Client: A phenylalanine on a strand of my target, N-alpha-acetyltransferase 20, catches the eye, with my nanobody gathered around its ring. What holds the rest of this interface together?

The target sequence is MTTIRQFTCDDLFLFNNVNLDPLTETYGLSFYLQYLAHWPEYFQVAESPNGDIMGYIMGKAEGLQGNWHGHVTALTVAPEYRKLGVAATLMSGLEHISEKKQAYFVDLFVRVSNKVAVDMYKRLGYSVYRRVLEYYFGDPDEDAFDMRKALSRDVEKKSVIPLAHPVRPEDVD

The starting nanobody is QVQLVESGGALVQPGGSLRLSCAASGFTIFGKQARWYRQAPGKEREWVAGMEEDPDGTSYEDSVKGRFTISRDDARNTVYLQMNSLKPEDTAVYYCNVFDRGSYWGQGTQVTVSS

Here is the predicted structure of the unmutated complex.
Amino acid sequence: MTTIRQFTCDDLFLFNNVNLDPLTETYGLSFYLQYLAHWPEYFQVAESPNGDIMGYIMGKAEGLQGNWHGHVTALTVAPEYRKLGVAATLMSGLEHISEKKQAYFVDLFVRVSNKVAVDMYKRLGYSVYRRVLEYYFGDPDEDAFDMRKALSRDVEKKSVIPLAHPVRPEDVD
Amino acid sequence: QVQLVESGGALVQPGGSLRLSCAASGFTIFGKQARWYRQAPGKEREWVAGMEEDPDGTSYEDSVKGRFTISRDDARNTVYLQMNSLKPEDTAVYYCNVFDRGSYWGQGTQVTVSS
């Protein structure tokens, strides 16, 4: 039986097997510690009965007024634990916390080339709000999809009406 | 009130160094992308350097690679651009940009590289 629990500092020494997947974004240690300090309720781990880390989610709540929202910064499931509903469970937990905080929507960025992740987010009720040009740095740079899911506070679902054209980060309002 | 303020621009001789600062107030830079742009007189604004929400994710325009370093100090809510081995062609107004959902711009700081 999979256990969902809050991520702790000790998990930083244990989660490398989850982060070895080449499709997984990894971050510097201080980045993880800042999320743990500021949004610990959004930082959850899925644990197997044997105590193995199966996956984790890292996120935050931010924004002003109508842009108050939950954000998925990272969602990772180890390859050996995929197709067991772990990602859906972790995402549902973040959405629930965001609902309790009266957020209007949850959003995330995902590489446009990551079709597996894009398709997964669509099955979880997310839609492409906009394409952000050269959001991910690399050689070459890569575009992101900004994907959103409206929460119950967004009665008219205004937060998920897609933009007609791609945008550059420096040109957005 | 949301604001970005650049500072540290100066007149410097070729081969010199400068450190530009971009201090944010009214919002946090943590978890947001930061970018530096520059605009020489009569030219279009051009991208110089960028940093993803994780500071380890950085990228540079080819002509500044190895000479410029973007960094951030989240505790001071400030983005930096360390500029070494400055050349006359680096002369421009330098602008800081922070992106999350929208884009925040500073007013710019003048860098002049001349003997």

Consultant: That is the target's F137, numbering each chain sequentially rather than by an antibody scheme. The binder's R35, E52 and S59 lie against it. Binder F30 meets a largely aromatic helical patch, while CDR3 reaches from target E62 to P169, E170 and V172. None of these binders has been made or assayed, so every structure and outcome is a prediction.

Client: What do E53D and D54F do in CDR2?

Consultant: Predicted affinity falls. The shorter D53 loses the hydrogen bond to target Y135 and only grazes F31. F54 rests against F31 but gives up the aspartate's contacts with Y27 and the G28 backbone. The added ring apparently cannot repay these losses.

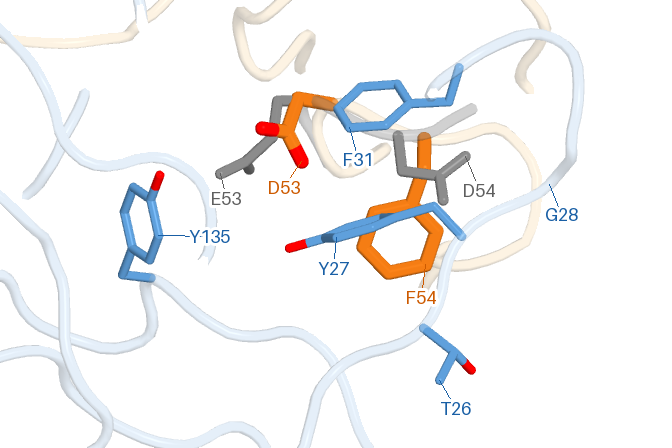
Binder E53D and D54F near target Y27, G28, F31 and Y135, with old side chains gray, new ones orange and target residues blue. The close-ups each come from a single predicted structure, whose polar contacts are dashed; the text goes by what most predictions agree on, which may be fewer bonds.

Client: And E52V, D54Y and P55W, in the same loop?

Consultant: They are predicted to be very damaging, leaving no reliable pose. Valine cannot reproduce E52's hydrogen bond to the target's F137 backbone, and two large rings may crowd the area around Y27 and F31. Their effects cannot be separated.

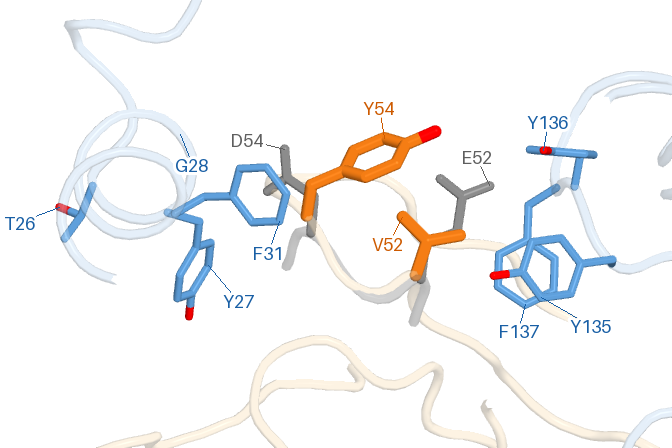
Binder E52V and D54Y near target Y27, F31 and F137.

Client: How about Q33R, D54G and S103I, one in each CDR?

Consultant: Predicted affinity is far lower, and the binder's placement becomes uncertain. In the starting design, Q33 and S103 hydrogen-bond to the target backbone at Y135 and E170. Arginine may be too long, isoleucine has no hydroxyl, and glycine removes the side chain lying against target Y27.

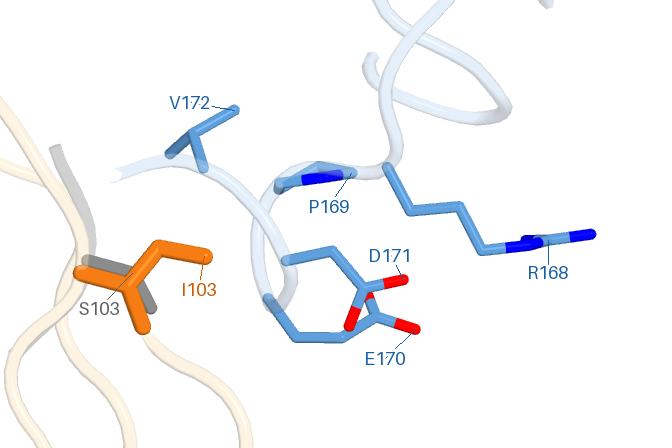
Binder S103I, laid onto the earlier pose, near target P169, E170 and V172.

Client: What about R35E in CDR1 with D56N in CDR2?

Consultant: The modelled interface deteriorates sharply, with no convincing arrangement left. R35 hydrogen-bonds to the target's E134 backbone and lies against F137 and P169, whereas D56 only brushes G28. Reversing the charge near target E134 and E170 is the likelier cause, though it is not isolated.

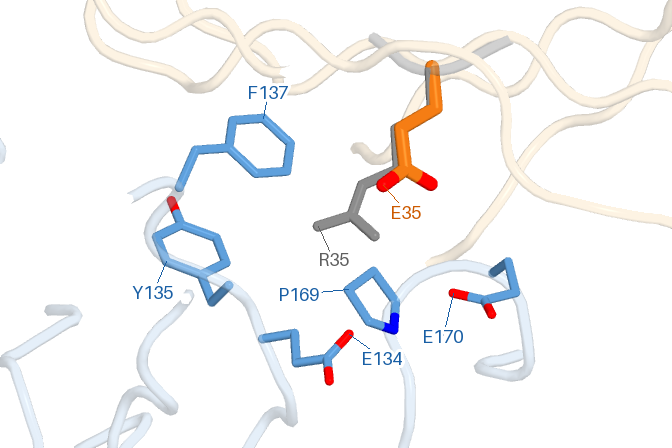
Binder R35E, laid onto the earlier pose, near target E134, F137, P169 and E170.

Client: Suppose the candidate carries G31E and D54N.

Consultant: That is expected to reduce affinity. Glycine's backbone hydrogen bond to target K60 gives way to a salt bridge, and E31 also hydrogen-bonds to Y35 and T73. N54 keeps Y27 but loses G28 and F31, and binder E53 leaves F31 too. Burying a charge or displacing CDR2 may cost more than the new bonds return.

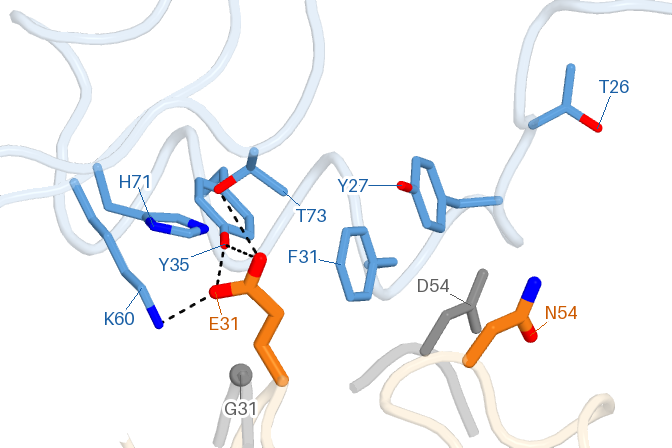
Binder G31E and D54N near target Y27, F31, Y35, K60 and T73.

Client: How do F30W, D54E and F99M fare?

Consultant: Predicted affinity falls steeply, and no pose can be trusted. Tryptophan may overfill the patch of target F31, Q34, Y35 and W39, glutamate lengthens the side chain beside Y27, and methionine removes a ring lying against Y135 and P169. Any could contribute.

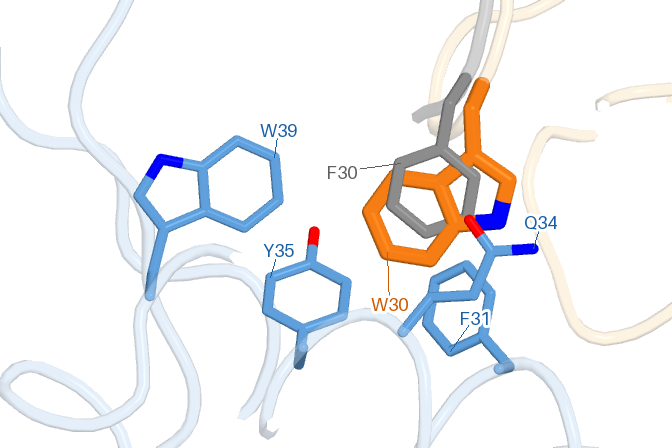
Binder F30W near target F31, Q34, Y35 and W39.

Client: And E53Q, D56P and S59T in CDR2?

Consultant: These are predicted to be highly damaging, again without a dependable pose. E53 bonds to target Y135 and S59 touches F137, and both get fairly conservative replacements. Proline might distort the loop, but the contacts do not settle the cause.

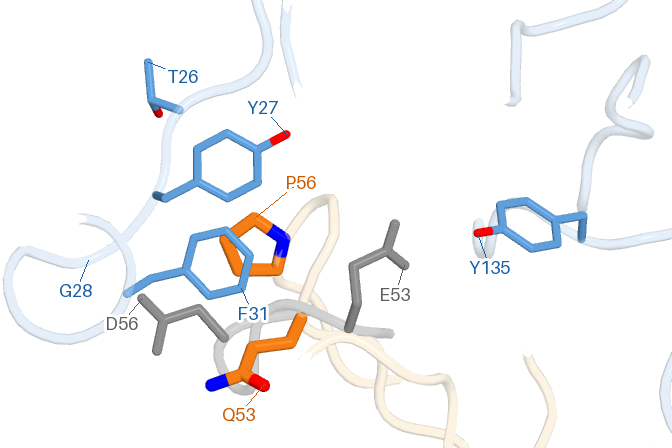
Binder E53Q and D56P near target G28, F31 and Y135.

Client: What happens with D100T and R101T in CDR3?

Consultant: The modelled interface improves, making this the current lead. Binder D100 sits near the target's negative E62, and R101 near its positive R148, so neutral threonines plausibly relieve repulsion at both places. T100 makes only light contact. T101 keeps the backbone hydrogen bond to target R130, touches N67 and hydrogen-bonds to H69.

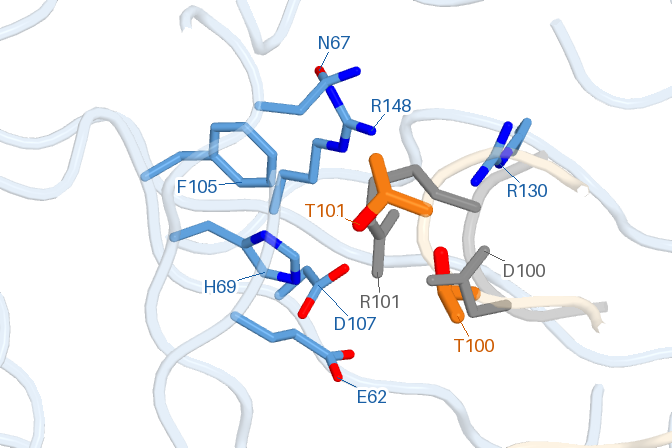
Binder D100T and R101T near target E62, N67, H69, R130 and R148.

Client: What does F30N do on that background?

Consultant: Predicted affinity is lower. Asparagine hydrogen-bonds to target Q34 but loses the phenylalanine's contacts with F31, Y35 and W39. A small polar group seems a poor exchange for covering aromatic surface.

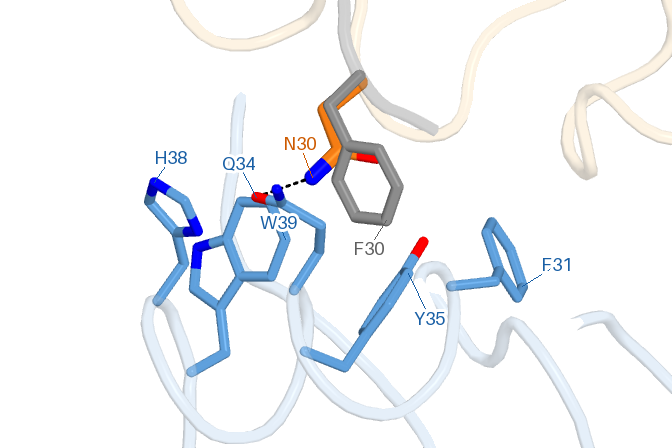
Binder F30N near target F31, Q34, Y35 and W39.

Client: How about Q33N, D54N and G57S?

Consultant: Predicted affinity rises, and all three are carried forward. N33 hydrogen-bonds to the side chain of target Y135 instead of its backbone, while binder E53 loses its bond to that tyrosine. N54 stays against Y27 and bonds to E25, an acid that should suit an amide better than an aspartate. S57, like the glycine, only skims F137. Binder F30 also gains target H38, and W47 gains F137. The credit belongs to the set, especially as D54N also appears in the unfavorable pairing with G31E.

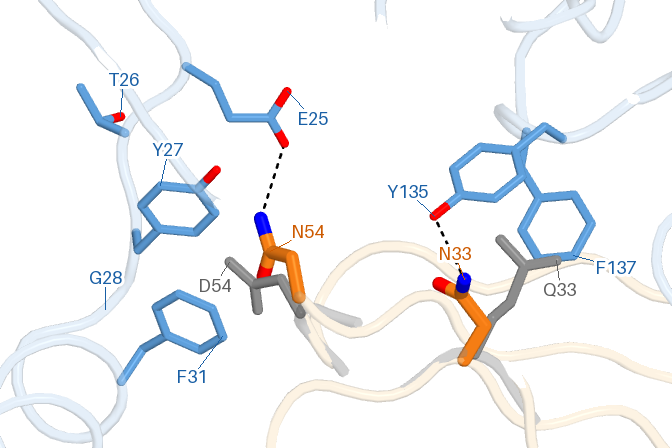
Binder Q33N and D54N near target E25, Y27 and Y135.

Client: And T28P in CDR1 with T101I in CDR3?

Consultant: The pair is expected to reduce affinity. P28 loses the threonine's contact with target W39. In the current lead, T101 hydrogen-bonds to target H69 and D107; isoleucine keeps the backbone bond to R130 and touches N67, H69 and F105, but has no hydroxyl to offer. Either loss could matter.

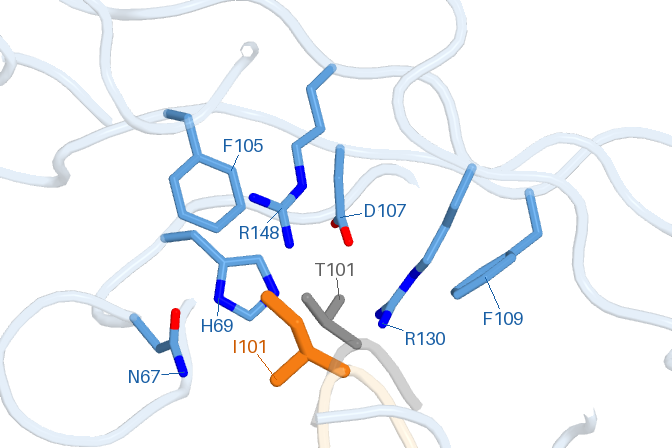
Binder T101I near target H69, F105, D107 and R130.

Client: What about S59V alone?

Consultant: The modelled interface deteriorates. Serine and valine both rest against target F137, so the contacts do not explain it. A greasier neighbor for that ring is not automatically an advantage.

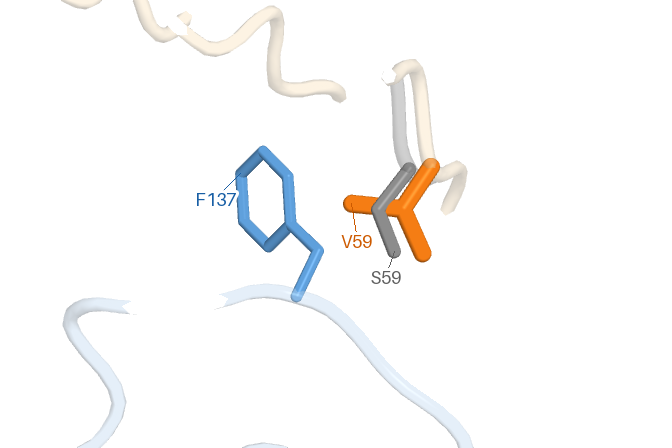
Binder S59V beside target F137.

Client: And F99L in CDR3?

Consultant: Predicted affinity falls. Leucine still meets target P169 and V172 but no longer reaches Y135. The phenylalanine's broad ring probably helps by spanning that whole surface.

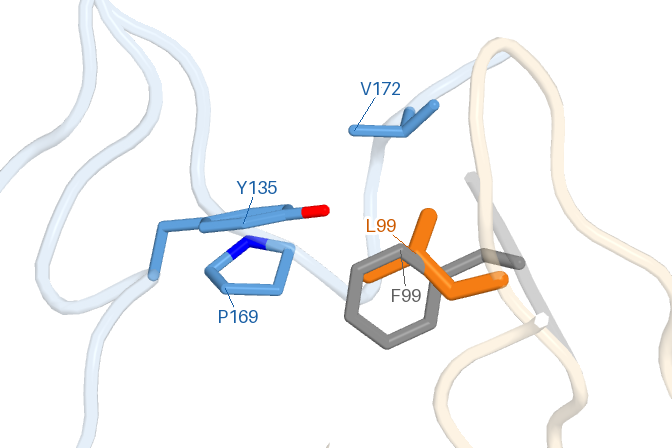
Binder F99L near target Y135, P169 and V172.

Client: What about the same substitution in CDR1, F30L?

Consultant: It is expected to enhance affinity and joins the current lead. Leucine keeps target F31, Q34, Y35, H38 and W39, and adds a backbone hydrogen bond to K60. Binder E53 gains a bond to target Y27, though D74 loses Q34 and W105 loses its bond to E170. A more compact hydrophobic group may let the loop settle better.

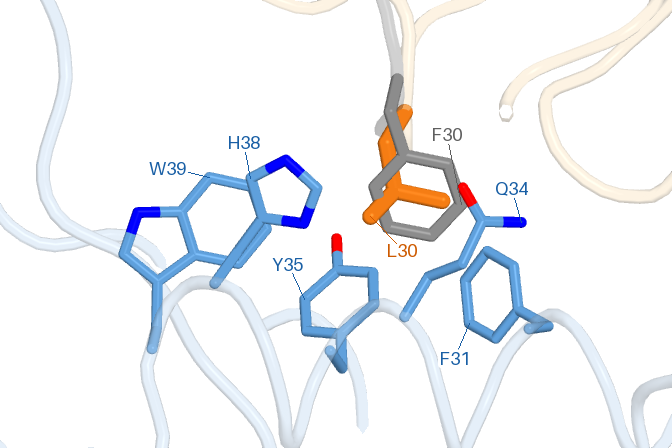
Binder F30L near target F31, Q34, Y35, H38 and W39.

Client: How do T58F in CDR2 and N97F in CDR3 compare?

Consultant: They are predicted to be tolerated, with no clear gain, so neither is kept. F58 remains marginal to target F137. F97 presses against P169 and E170, and binder S103 gains a bond to the V172 backbone, but F99 loses V172. The gains and losses may cancel.

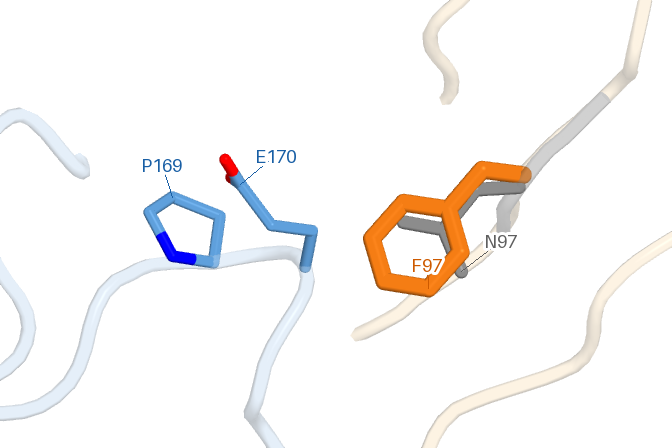
Binder N97F beside target P169 and E170.

Client: What of L30T, K32N and F99W?

Consultant: Predicted affinity is lower. T30 keeps the backbone bond to target K60 but loses F31 and Q34. N32 escapes the lysine's like-charge encounter with K60 while forfeiting its salt bridge to E62. W99 retains the phenylalanine's partners and adds V132. The CDR1 losses may dominate, but tryptophan is not assessed alone.

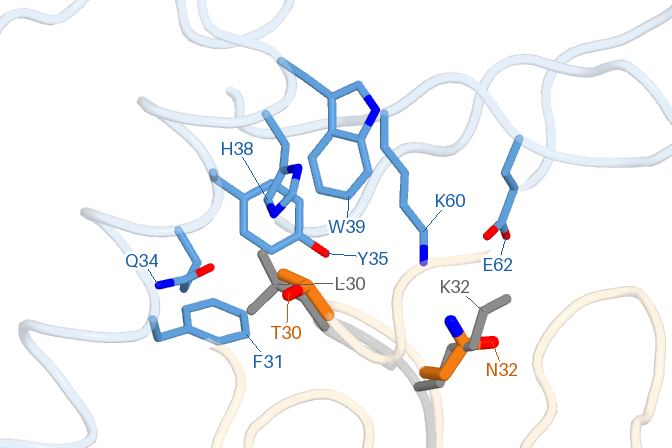
Binder L30T and K32N near target F31, Q34, K60 and E62.

Client: And R35L with E52D?

Consultant: The modelled interface deteriorates greatly. L35 still touches target F137 but loses P169 and the bond to the E134 backbone. D52 keeps its bond to the F137 backbone but loses Y136, and binder W47 slips off F137. Both candidates that replace R35 fare very poorly, suggesting its reach and hydrogen bonding matter, though each carries another substitution.

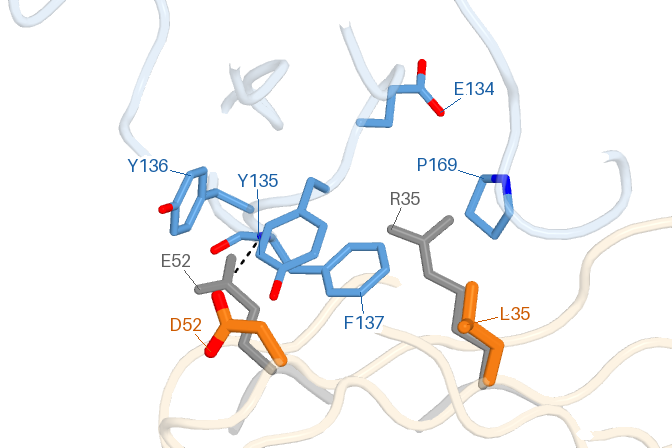
Binder R35L and E52D near target E134, Y136, F137 and P169.

Client: What does G31L do in CDR1?

Consultant: It is predicted to be severely damaging. Where glycine makes only faint contact, leucine meets target F31, Y35 and W39 and forms a backbone bond to K60. However, binder L30 loses F31, T28 loses W39, and V2 loses L64. As with G31E, a side chain here seems to displace its neighbors, and glycine may also permit a backbone shape the loop needs.

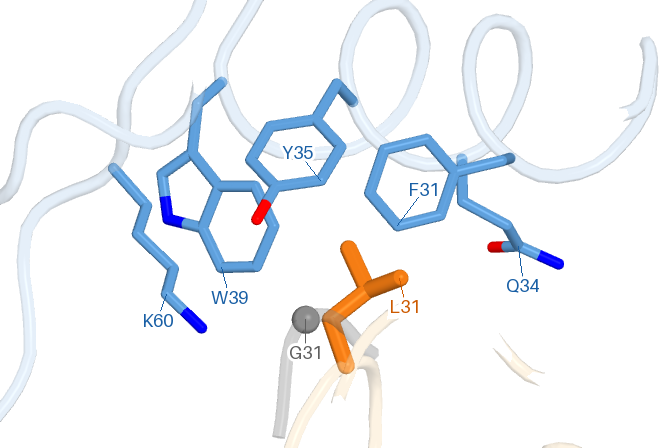
Binder G31L near target F31, Y35, W39 and K60.

Client: Which design comes out best overall?

Consultant: The one carrying F30L, Q33N, D54N, G57S, D100T and R101T. Its predicted affinity is far higher than the starting design's, and its interface is modelled with confidence.

Its sequence is QVQLVESGGALVQPGGSLRLSCAASGFTILGKNARWYRQAPGKEREWVAGMEENPDSTSYEDSVKGRFTISRDDARNTVYLQMNSLKPEDTAVYYCNVFTTGSYWGQGTQVTVSS

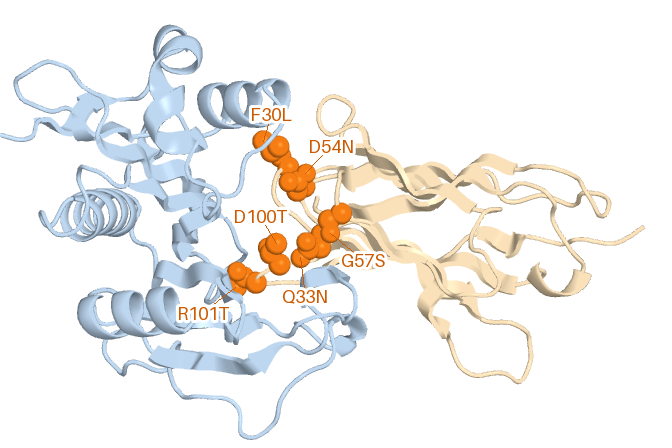
The final complex, with the target pale blue, the binder pale orange and side chains that differ from the start as orange spheres.

Client: So what does this target want from a binder?

Consultant: On the helical patch of target F31, Y35, H38 and W39, the predictions favor a medium-sized hydrophobic side chain at binder position 30, with leucine ahead of phenylalanine and asparagine behind it. Glycine is favored beside it at 31. Across target Y135, P169 and V172, they prefer the ring of binder F99 to leucine.

Around target F137, they favor keeping binder R35 and E52, which bond to the target backbone, and the small S59. Neutral polar groups suit the remaining substituted contacts: binder N33 at target Y135, N54 at E25, T100 at E62, and T101 at H69 and D107, although these gains come in combinations. The best design also retains binder K32's salt bridge to target E62 and Y37's hydrogen bond to E170.

The predictions discourage like charges facing target E62 or R148 from CDR3, bulk at binder position 31, and combinations that put large rings at 54. Extra contacts appear to help only when the neighboring residues can keep their fit.